# Study Guide: Nanobody Changes Against a DUF4440 Domain-Containing Protein

The target is a DUF4440 domain-containing protein from a Verrucomicrobiota bacterium.

Target sequence: MNKTKILAVYLLLMGGNAIALTEEEAKARVIAQEKAWSDAVIHHDIAKVASLLADDFIGTDGRGFVTDKAAELKEAEPPAPDSTAPRLVREDLSDFTARIYADTAILNLANTAHFSSKGKETTIKYRRTTVWVHDSSGWRCVSFHASRVVEPPTD

Starting nanobody, numbered sequentially along the chain: QVQLQESGGGLVQSGGSLRLSCAASRNILSLKTTGWYRQAPGNQRELVASITSEGSIKYVDSVKGRFTISRDIAENTVYLQMNSLNPEDTAVYYCKGTELGRYFDRNYWGKGTQVTVSS

Modelled complex:
């Protein structure tokens, strides 16, 4: 039984006003936006991060602290020269689930974040939910929530 | 980045008072905590007083009742009023700010200001 949900595709060929995406195209678009956000942070592309986040963005990081757009833009800044904090060098994003509700998309995904400190690389695993809203300028993230994955105890 | 600049240190007689200031290069409410640490020769740097962005204050026991941390949000400045000073308070006093990062906190330190209490 096919579970594919298709939003009406409205293709305006002559001076058209609106293009609707299929549900699958919308899911692919927001997944690409999530990956672009991660890449922009790692490459310190502050302008790209700003273009992906709504001005009223609010999030919760994996430690339970609230964050906003200004804080996320700072996350994209290059580290200060004398910083001792581990540096984010890569995020492996996987296991995406996307749901589309009219102009809103909810993503859930796995994130393995890789850090470098004094030549050593470590990883921390997170589960992330992000909420994206579509408007005339495209999809923008309005919310982020992450939880750190707890590994089962080793017997 | 946040820059922190201390002022107000100096030499004072036992029983005297000093007021330290820490000017921040941006809004101190954007920092999770701001506060004062001190380091006497041969010792590790220790917390003296801190204040959270929400206004919660903590003091080390040895300064309770004598020192008061406060701030002027409009001037982006944190103060340490030090009363009833004694020679054991002699140290370099450092301003510290802690900013939340998504994964790790970022710590900022001032250069320090010397406080010397003569007997």
């Amino acid at each position: 039984m096919n579970k594919t949900k298709i939003l009406a595709v409205y293709l305006l060929l002559m001076g058209g006003n609106a293009i609707a995406l299929t549900e699958e195209e919308a899911k692919a678009r927001v997944i690409a936006q999530e990956k672009a956000w991660s890449d922009a942070v790692i490459h310190h592309d502050i302008a790209k991060v700003a273009s992906l986040l709504a001005d009223d963005f609010i999030g919760t990081d994996g430690r339970g602290f609230v964050t906003d757009k200004a804080a996320e833009l700072k996350e994209a800044e290059p580290p200060a020269p004398d910083s001792t904090a581990p540096r984010l060098v890569r995020e492996d994003l996987s296991d995406f689930t996307a749901r589309i509700y009219a102009d809103t998309a909810i993503l859930n995904l796995a994130n393995t974040a890789h850090f470098s400190s004094k030549g050593k690389e470590t990883t921390i695993k997170y589960r992330r939910t992000t909420v994206w809203v579509h408007d005339s300028s495209g999809w923008r993230c309005v919310s982020f929530h992450a939880s750190r994955v707890v590994e089962p105890p080793t017997d | 980045q946040v820059q922190l600049q201390e002022s107000g240190g100096g030499l004072v007689q036992s029983g005297g008072s000093l007021r330290l200031s820490c000017a921040a290069s941006r809004n101190i409410l954007s920092l999770k905590t701001t506060g004062w640490y001190r380091q006497a020769p041969g010792n590790q740097r220790e917390l003296v007083a801190s204040i959270t962005s929400e206004g919660s204050i903590k003091y080390v026991d040895s300064v309770k009742g004598r020192f008061t941390i406060s701030r002027d949000i409009a001037e982006n400045t944190v103060y340490l009023q030090m009363n009833s000073l004694n020679p054991e308070d002699t140290a370099v006093y450092y301003c510290k700010g802690t900013e939340l990062g998504r994964y790790f906190d970022r710590n900022y330190w001032g250069k320090g200001t010397q406080v010397t209490v003569s007997s």

Every structure and every outcome here is computed, not measured, and any of them may be mistaken.

## Step 1: Arg26Gln, Glu99Asp, Leu100Met, Tyr103Trp

The template is the starting nanobody. In CDR1, Arg26 lies against the target's Lys74, a like charge. In CDR3, Glu99 forms a salt bridge with Lys74, Leu100 packs on Phe65, and Tyr103 packs on Leu88, Ala113, Phe115 and Tyr126 while hydrogen-bonding to Glu91 and Asn111. What happens when all four change together?

Result: Predicted binding is about level, so the template stays. Asp99 keeps the salt bridge and Met100 still packs on Phe65. Trp103 gains contact with Glu75 but loses Leu88 and both hydrogen bonds, and the binder's Arg102 loses its salt bridge with Glu91. Perhaps these losses offset the relief of the charge clash at position 26.

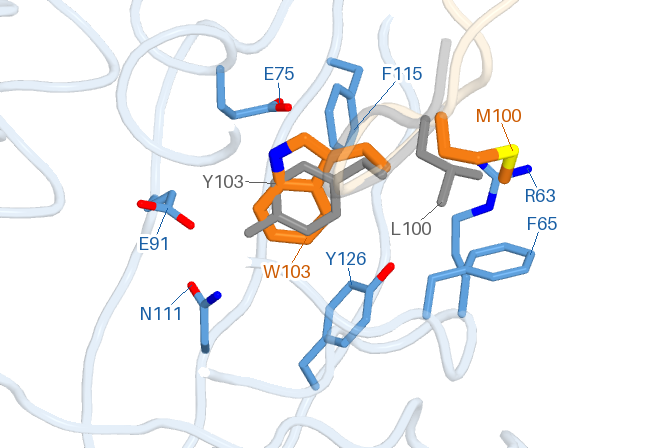
Close-up of Tyr103Trp and Leu100Met near the target's Phe65, Glu91, Asn111 and Phe115, with old side chains gray, new ones orange and target residues blue. In every panel, a dashed line is a polar contact in that particular model; the text counts only contacts that most of the models share.

## Step 2: Thr98Ser, Glu99Gln, Leu100Phe, Arg106Tyr

All four sit in CDR3. Thr98 has no steady target contact, Glu99 pairs with Lys74, Leu100 packs on Phe65, and Arg106 forms a salt bridge with Glu75. Can the loop give up two charged side chains?

Result: The variant is a better predicted binder and becomes the template. The pose shifts: Gln99 packs on Ala71, and Phe100 stays on Phe65 while its backbone hydrogen-bonds to Thr67. Tyr106 packs on Lys74 and Glu75 and hydrogen-bonds to Glu75. The added aromatic surface may repay the lost salt bridges, though no single change can be credited.

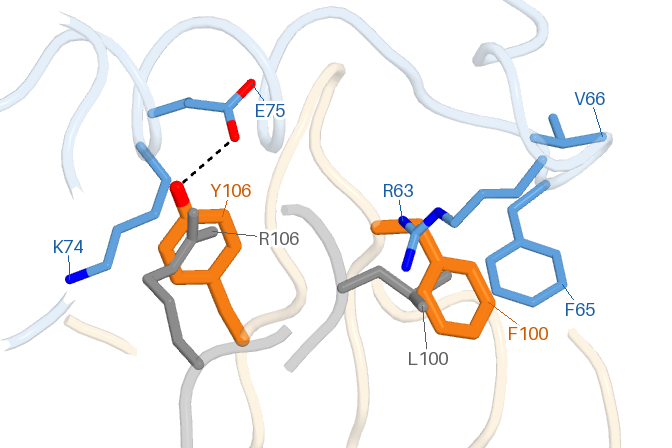
Close-up of Leu100Phe and Arg106Tyr near the target's Phe65, Lys74 and Glu75.

## Step 3: Phe100Pro, Asp105Thr, Tyr106Arg

In the template's CDR3, Phe100 covers the target's Phe65, Asp105 forms a salt bridge with Arg63, and Tyr106 contacts Lys74 and Glu75. Does the loop withstand replacing all three?

Result: Computed binding goes down sharply, and the template stands. The model gives no reliable placement, so new contacts cannot be read. Losing two aromatic rings at once may contribute, but the three effects are not separated.

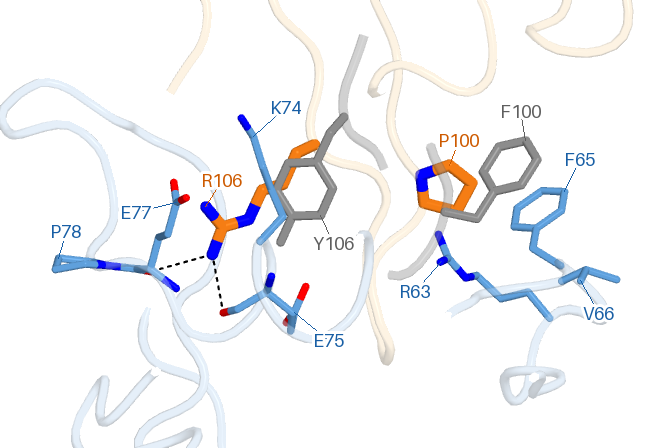
Close-up of Phe100Pro and Tyr106Arg near the target's Phe65, Lys74 and Glu75.

## Step 4: Arg102Glu, Asp105Tyr, Tyr108His

Arg102, in CDR3, packs on the target's Trp37 and Phe144 and forms salt bridges with Glu72 and Glu91, despite the like charge of Arg128 nearby. Asp105 pairs with Arg63, and Tyr108 only grazes Lys74. What follows when position 102 turns negative and position 105 loses its charge?

Result: The combination is predicted to be highly damaging and is not carried forward. No dependable pose emerges. A likely factor is repulsion between Glu102 and the target's Glu72 and Glu91, although the other changes may also matter.

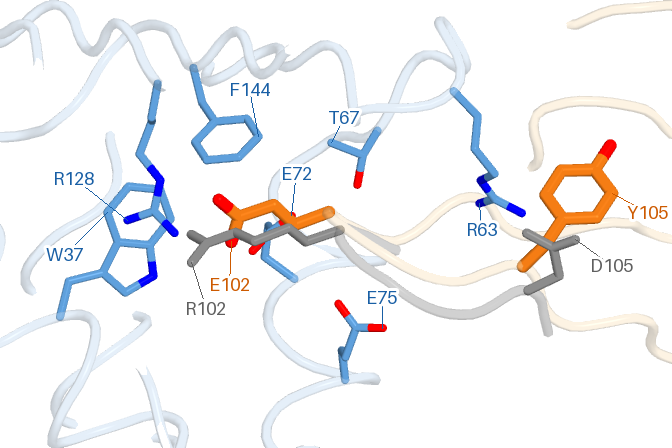
Close-up of Arg102Glu and Asp105Tyr near the target's Arg63, Glu72 and Phe144, with the variant laid onto the earlier design's pose.

## Step 5: Gly101Trp, Tyr103His, Phe104His, Tyr106Asn

Gly101 makes only light contacts around the target's Arg63 and Ala71. Tyr103 packs among Leu88, Ala113, Phe115 and Tyr126 and hydrogen-bonds to Glu91 and Asn111. Phe104 packs on Pro86, Arg87 and Phe115, while Tyr106 contacts Lys74 and Glu75. Can smaller polar groups stand in for three aromatic residues beside a bulky Trp101?

Result: This variant ranks far worse in the prediction, leaving the template unchanged. Its placement is too uncertain to describe. Trp101 may be too large for a spot occupied by glycine, but the set does not isolate that effect.

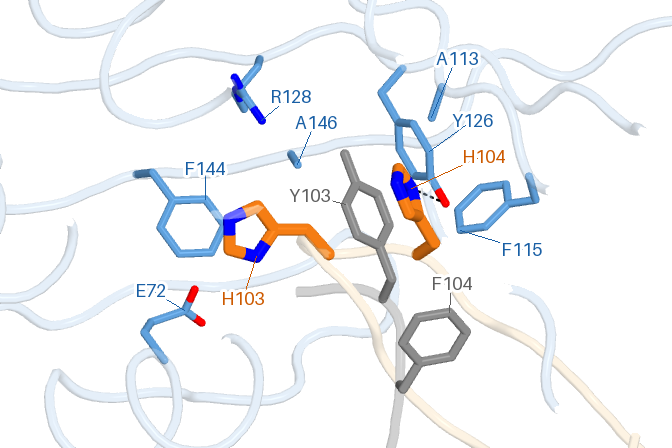
Close-up of Tyr103His and Phe104His near the target's Glu72, Phe115, Tyr126 and Phe144.

## Step 6: Gln99Trp, Arg102Asn, Tyr103Trp, Tyr106Ile

Gln99 packs on the target's Ala71. Arg102 holds its salt bridges with Glu72 and Glu91, Tyr103 combines aromatic packing with hydrogen bonds to Glu91 and Asn111, and Tyr106 hydrogen-bonds to Glu75. Will more bulk at 99 and 103 make up for less polarity at 106 and no charge at 102?

Result: It is a far poorer predicted binder, and none of the four is kept. The model finds no trustworthy pose. Neutral Asn102 cannot form the salt bridges, which plausibly accounts for part of the drop.

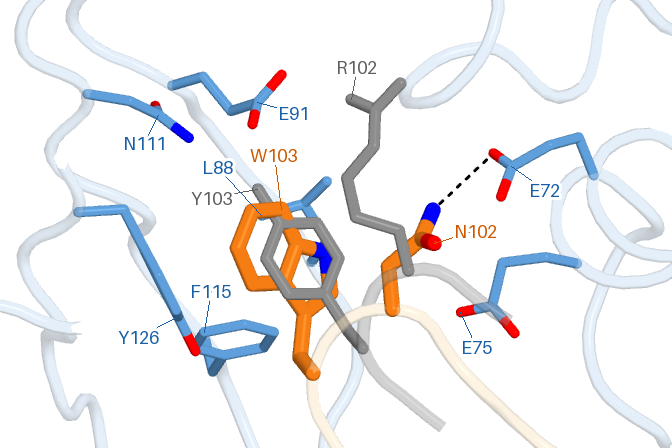
Close-up of Tyr103Trp and Arg102Asn near the target's Glu72, Glu91, Asn111 and Phe115.

## Step 7: Phe100Tyr, Tyr106Gly, Tyr108Phe

Phe100 packs on the target's Phe65, Tyr106 packs on Lys74 and Glu75, and Tyr108 brushes Lys74. What does the loop lose if one hydroxyl is added, another is removed and the side chain at 106 disappears?

Result: Computed binding falls by a large margin, so the template remains. Contacts cannot be assigned with confidence. Gly106 has no side chain with which to replace tyrosine's packing, a possible reason, but its share is untested.

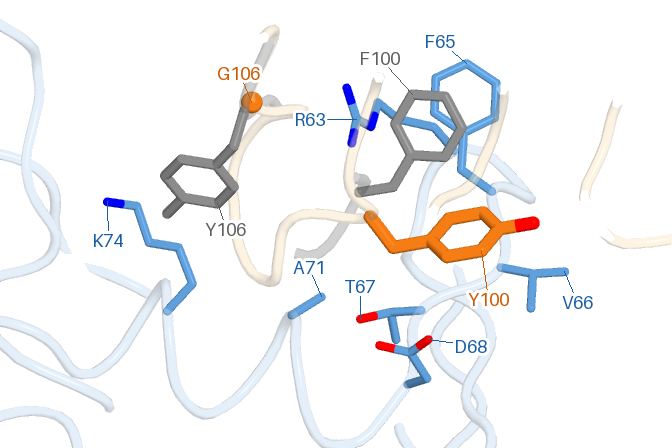
Close-up of Phe100Tyr and Tyr106Gly near the target's Phe65, Ala71 and Lys74, with the variant laid onto the earlier design's pose.

## Step 8: Phe100Ser, Gly101Val, Arg102Lys, Phe104Met

Phe100 covers the target's Phe65, Gly101 sits lightly near Arg63, Arg102 bridges Glu72 and Glu91, and Phe104 packs on Pro86, Arg87 and Phe115. Is keeping a positive charge at 102 enough when its neighbors change too?

Result: No; the set is predicted to be severely damaging, and the template carries on. Again the pose is unresolved. Ser100 is small and polar where an aromatic ring met Phe65, which may hurt, but Lys102 cannot be judged separately.

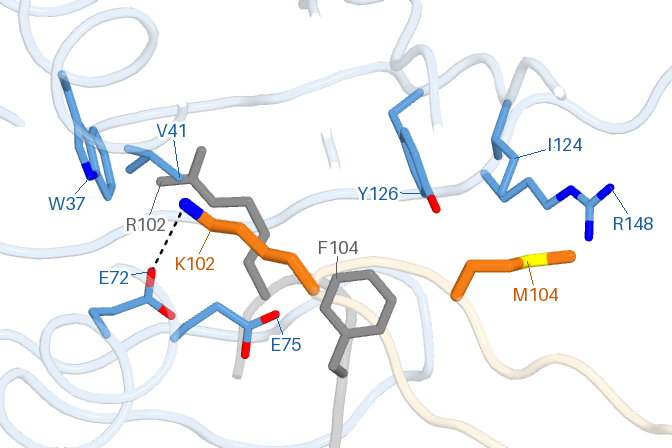
Close-up of Arg102Lys and Phe104Met near the target's Trp37, Glu72, Glu75 and Tyr126.

## Step 9: Leu29Ser

Leu29 belongs to CDR1 and has no steady target contact. Does swapping a greasy side chain for a small polar one matter here?

Result: The variant ranks worse in the prediction and is set aside. Ser29 has no steady contact either, so the interface does not explain the loss.

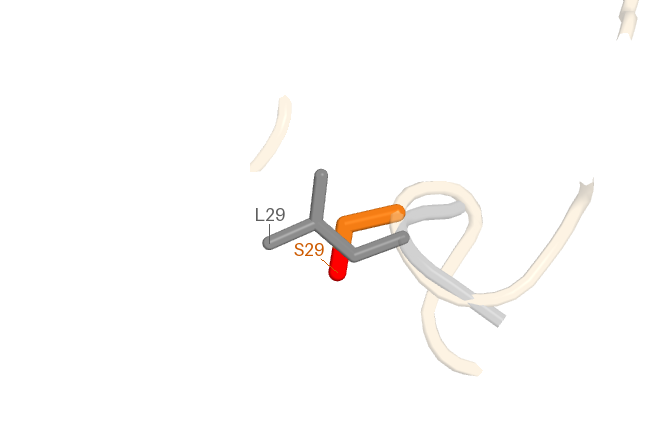
Close-up of Leu29Ser, with no target residue near enough to be drawn.

## Step 10: Leu31Ile

Leu31, also in CDR1, likewise lacks a steady target contact. Is a change between two similar-sized greasy residues neutral?

Result: Here it is a poorer predicted binder, and Leu31 stays in the template. The model offers no firm pose, and the contacts give no reason.

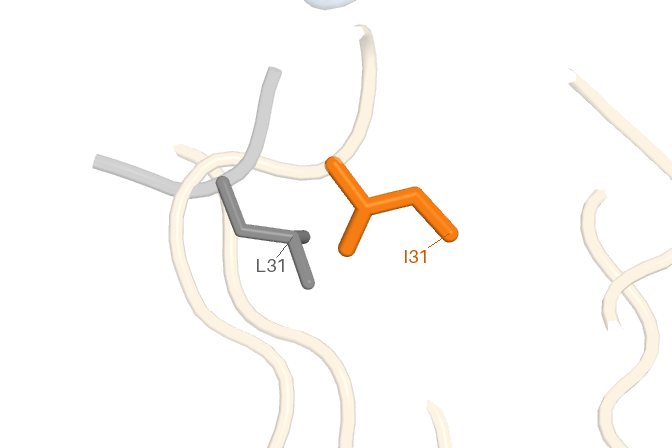
Close-up of Leu31Ile, with no target residue near enough to be drawn.

## Step 11: Ser30Lys, Lys32His, Gln99Trp, Phe100Met

In CDR1, Ser30 grazes the target's Asp68 and Ala70, and Lys32 packs on Val66. In CDR3, Gln99 packs on Ala71 and Phe100 on Phe65. How does the template respond to changes in both loops?

Result: Computed binding drops steeply, and all four changes are left behind. Their contacts cannot be read from the uncertain pose, nor can the blame be divided among them.

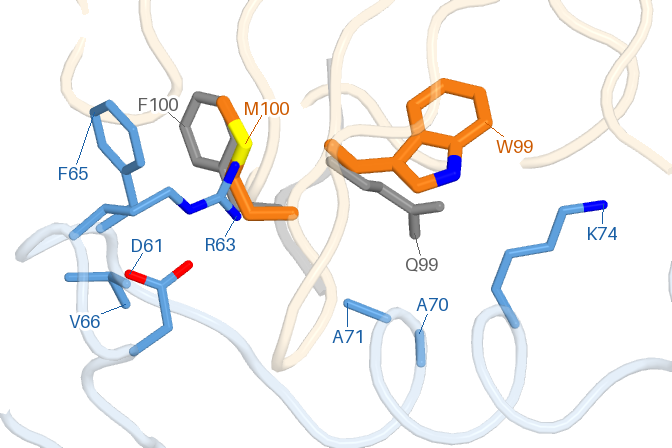
Close-up of Phe100Met and Gln99Trp near the target's Phe65, Val66, Ala71 and Lys74.

## Step 12: Asp105Thr

Asp105, in CDR3, forms a salt bridge with the target's Arg63. Can an uncharged threonine serve in its place?

Result: Yes, this single change is predicted to be advantageous, and Thr105 joins the template. It hydrogen-bonds to Arg63. The backbones of Gly101 and Tyr103 also gain hydrogen bonds to Arg63, and that of Arg102 gains one to Glu72. These additions may outweigh the lost charge pair.

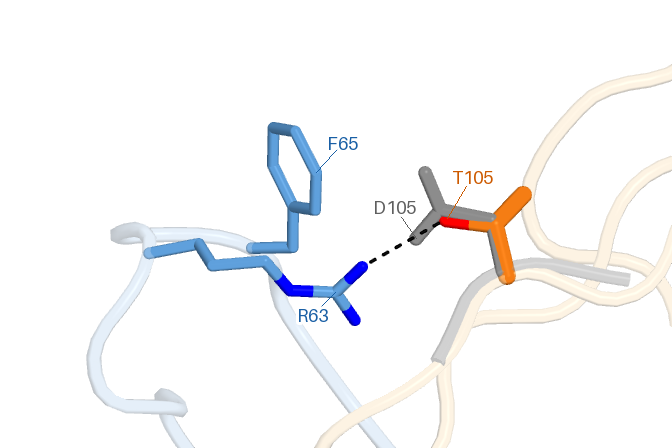
Close-up of Asp105Thr near the target's Arg63 and Phe65.

## Step 13: Arg102Ile

Arg102 packs on the target's Trp37 and Phe144 and forms salt bridges with Glu72 and Glu91; its backbone hydrogen-bonds to Glu72 and Glu75. How much depends on the charged side chain?

Result: A great deal, it seems: the variant is a far poorer predicted binder, and arginine stays. Ile102 keeps the packing and the backbone hydrogen bonds but has no charge to pair with the two glutamates. That loss is the likely reason.

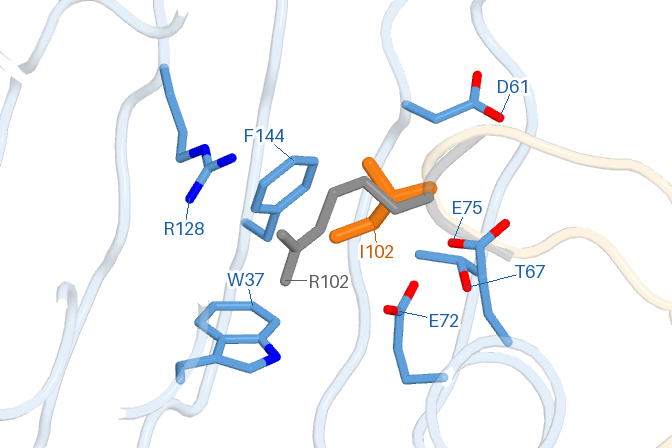
Close-up of Arg102Ile near the target's Trp37, Glu72, Glu75 and Phe144.

## Step 14: Leu31Ile

The change from Step 10 returns, now with Thr105 in the template. Leu31 still has no steady target contact. Does the new background alter the answer?

Result: This time Leu31Ile is predicted to be tolerated, with binding about the same, and the template keeps leucine. Ile31 makes no steady contact, so the interface does not show why the two backgrounds differ.

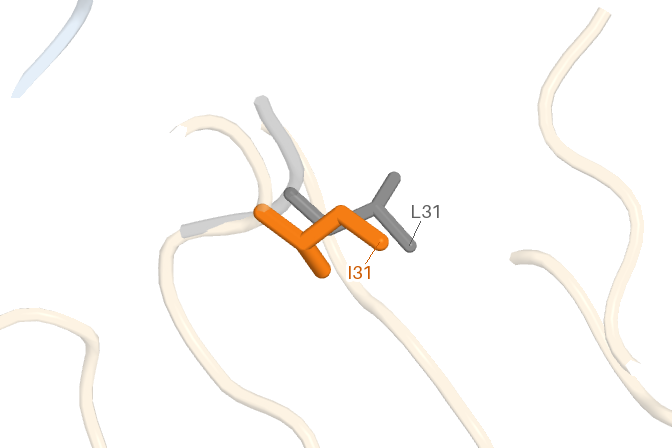
Close-up of Leu31Ile in the Thr105 background, with no target residue near enough to be drawn.

## Step 15: Leu29Ser, Leu31Ile, Thr33Leu, Phe100Pro

In CDR1, Leu29 grazes the target's Asp68, while Leu31 and Thr33 have no steady contact. Phe100, in CDR3, packs on Phe65 with a backbone hydrogen bond to Thr67. Can proline hold that place?

Result: Pro100 retains both contacts, yet the set ranks worse in the prediction and the template is unchanged. Ser30 gains a hydrogen bond to Asp68, while Arg102's backbone loses its bond to Glu72. That loss may contribute, but the changes are not separated.

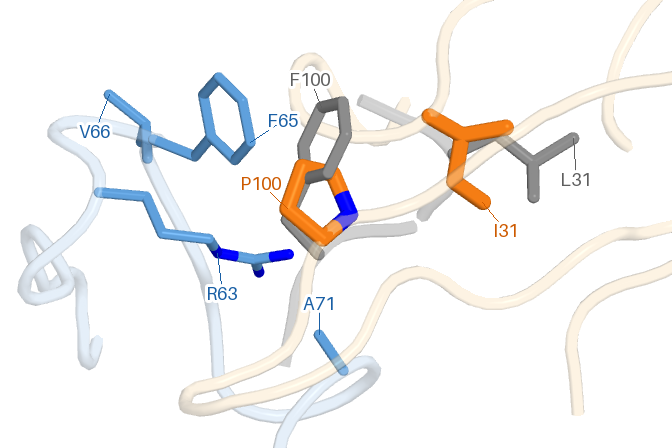
Close-up of Phe100Pro and Leu31Ile near the target's Arg63, Phe65, Val66 and Ala71.

## Step 16: Lys32Thr, Phe100Arg, Thr105Leu

Lys32 packs on the target's Val66, Phe100 on Phe65, and Thr105 hydrogen-bonds to Arg63. What if position 100 gains a charge while 32 and 105 lose polar reach?

Result: Predicted binding is far weaker, so nothing is carried forward. Arg100 pairs with Asp61 and still packs on Phe65, but sits close to the like-charged Arg63. Leu105 loses its contact, and the backbones of Gly101 and Phe104 lose hydrogen bonds to Arg63. Crowding positive charge beside Arg63 may be part of the problem.

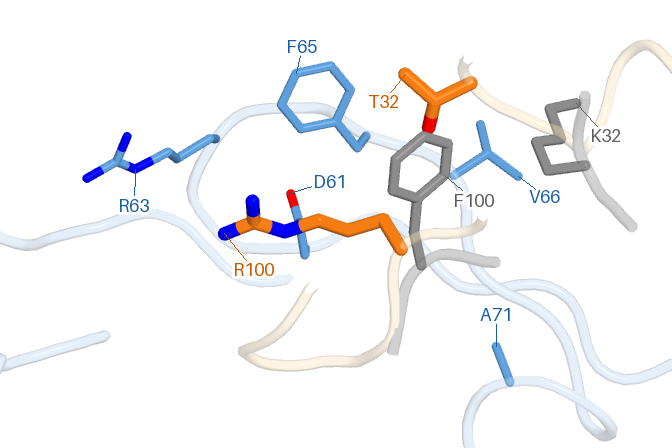
Close-up of Phe100Arg and Lys32Thr near the target's Asp61, Arg63, Phe65 and Val66.

## Step 17: Ile28Phe, Leu29Ser, Thr34Val

All three positions are in CDR1. Ile28 and Thr34 have no steady target contact, and Leu29 only skims Asp68. Can changes largely away from the target matter?

Result: Computed binding goes up by a large margin, and all three enter the template. Their own contacts hardly change, but Ser30 gains a hydrogen bond to Asp68. That bond also appears in Step 15's poorer variant, so it does not explain the gain by itself.

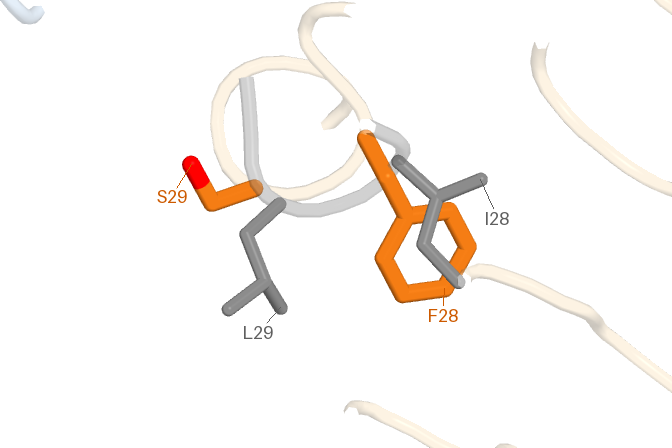
Close-up of Leu29Ser and Ile28Phe, with no target residue near enough to be drawn.

## Step 18: Leu31Ile, Ile57Thr, Gln99Glu, Phe100Pro

Leu31 in CDR1 and Ile57 in CDR2 have no steady target contact. In CDR3, Gln99 packs on Ala71 and Phe100 on Phe65. Does the improved template absorb this mixture?

Result: It does not; the variant ranks far worse in the prediction and is dropped. Without a reliable pose, the cause stays open, though proline again removes the aromatic ring at 100.

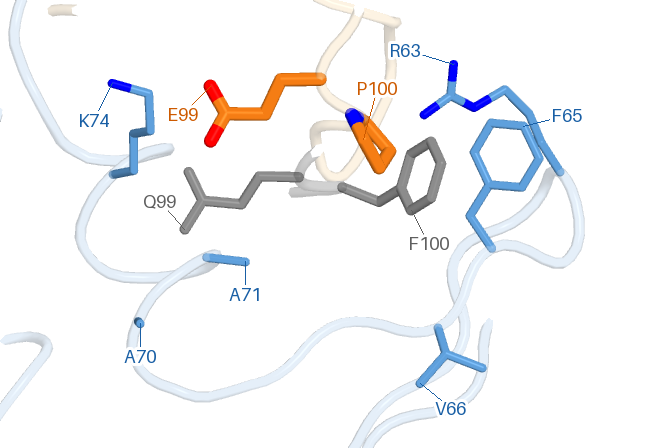
Close-up of Phe100Pro and Gln99Glu near the target's Phe65, Ala71 and Lys74.

## The final design

The best design is the template from Step 17, a far better predicted binder than the starting nanobody. It carries Ile28Phe, Leu29Ser, Thr34Val, Thr98Ser, Glu99Gln, Leu100Phe, Asp105Thr and Arg106Tyr.

Final sequence: QVQLQESGGGLVQSGGSLRLSCAASRNFSSLKTVGWYRQAPGNQRELVASITSEGSIKYVDSVKGRFTISRDIAENTVYLQMNSLNPEDTAVYYCKGSQFGRYFTYNYWGKGTQVTVSS

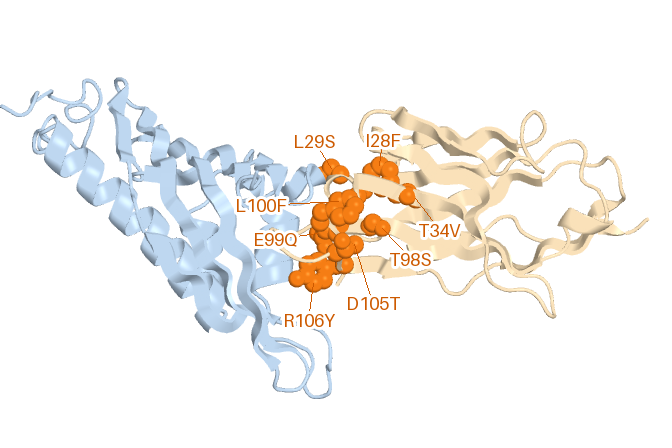
The whole final complex, with the target pale blue, the binder pale orange, and the side chains that differ from the start shown as orange spheres.

## What this target wants from a binder

The predictions favor a CDR3-led interface. Position 102 has the clearest lesson: keep arginine, whose charge pairs with the target's Glu72 and Glu91 while its side chain packs on Trp37 and Phe144. Isoleucine alone is strongly damaging there; glutamate, asparagine and lysine fail only in mixed sets.

Position 105 favors a small polar threonine that hydrogen-bonds to Arg63. Around it, the predictions support aromatic residues: Phe100 on Phe65, Tyr103 among Leu88, Phe115 and Tyr126 with hydrogen bonds to Glu91 and Asn111, Phe104 against Pro86 and Phe115, and Tyr106 by Lys74 and Glu75. Replacing these is best avoided, but that advice is provisional because their changes always came in groups. So did the larger residues at Gly101.

In CDR1, Ser30 and Lys32 reach Asp68 in the final model. The nearby trio Phe28, Ser29 and Val34 is favored as a set; Leu29Ser alone was worse in an earlier template. A change with little direct contact can therefore still matter, and its effect may depend on the background.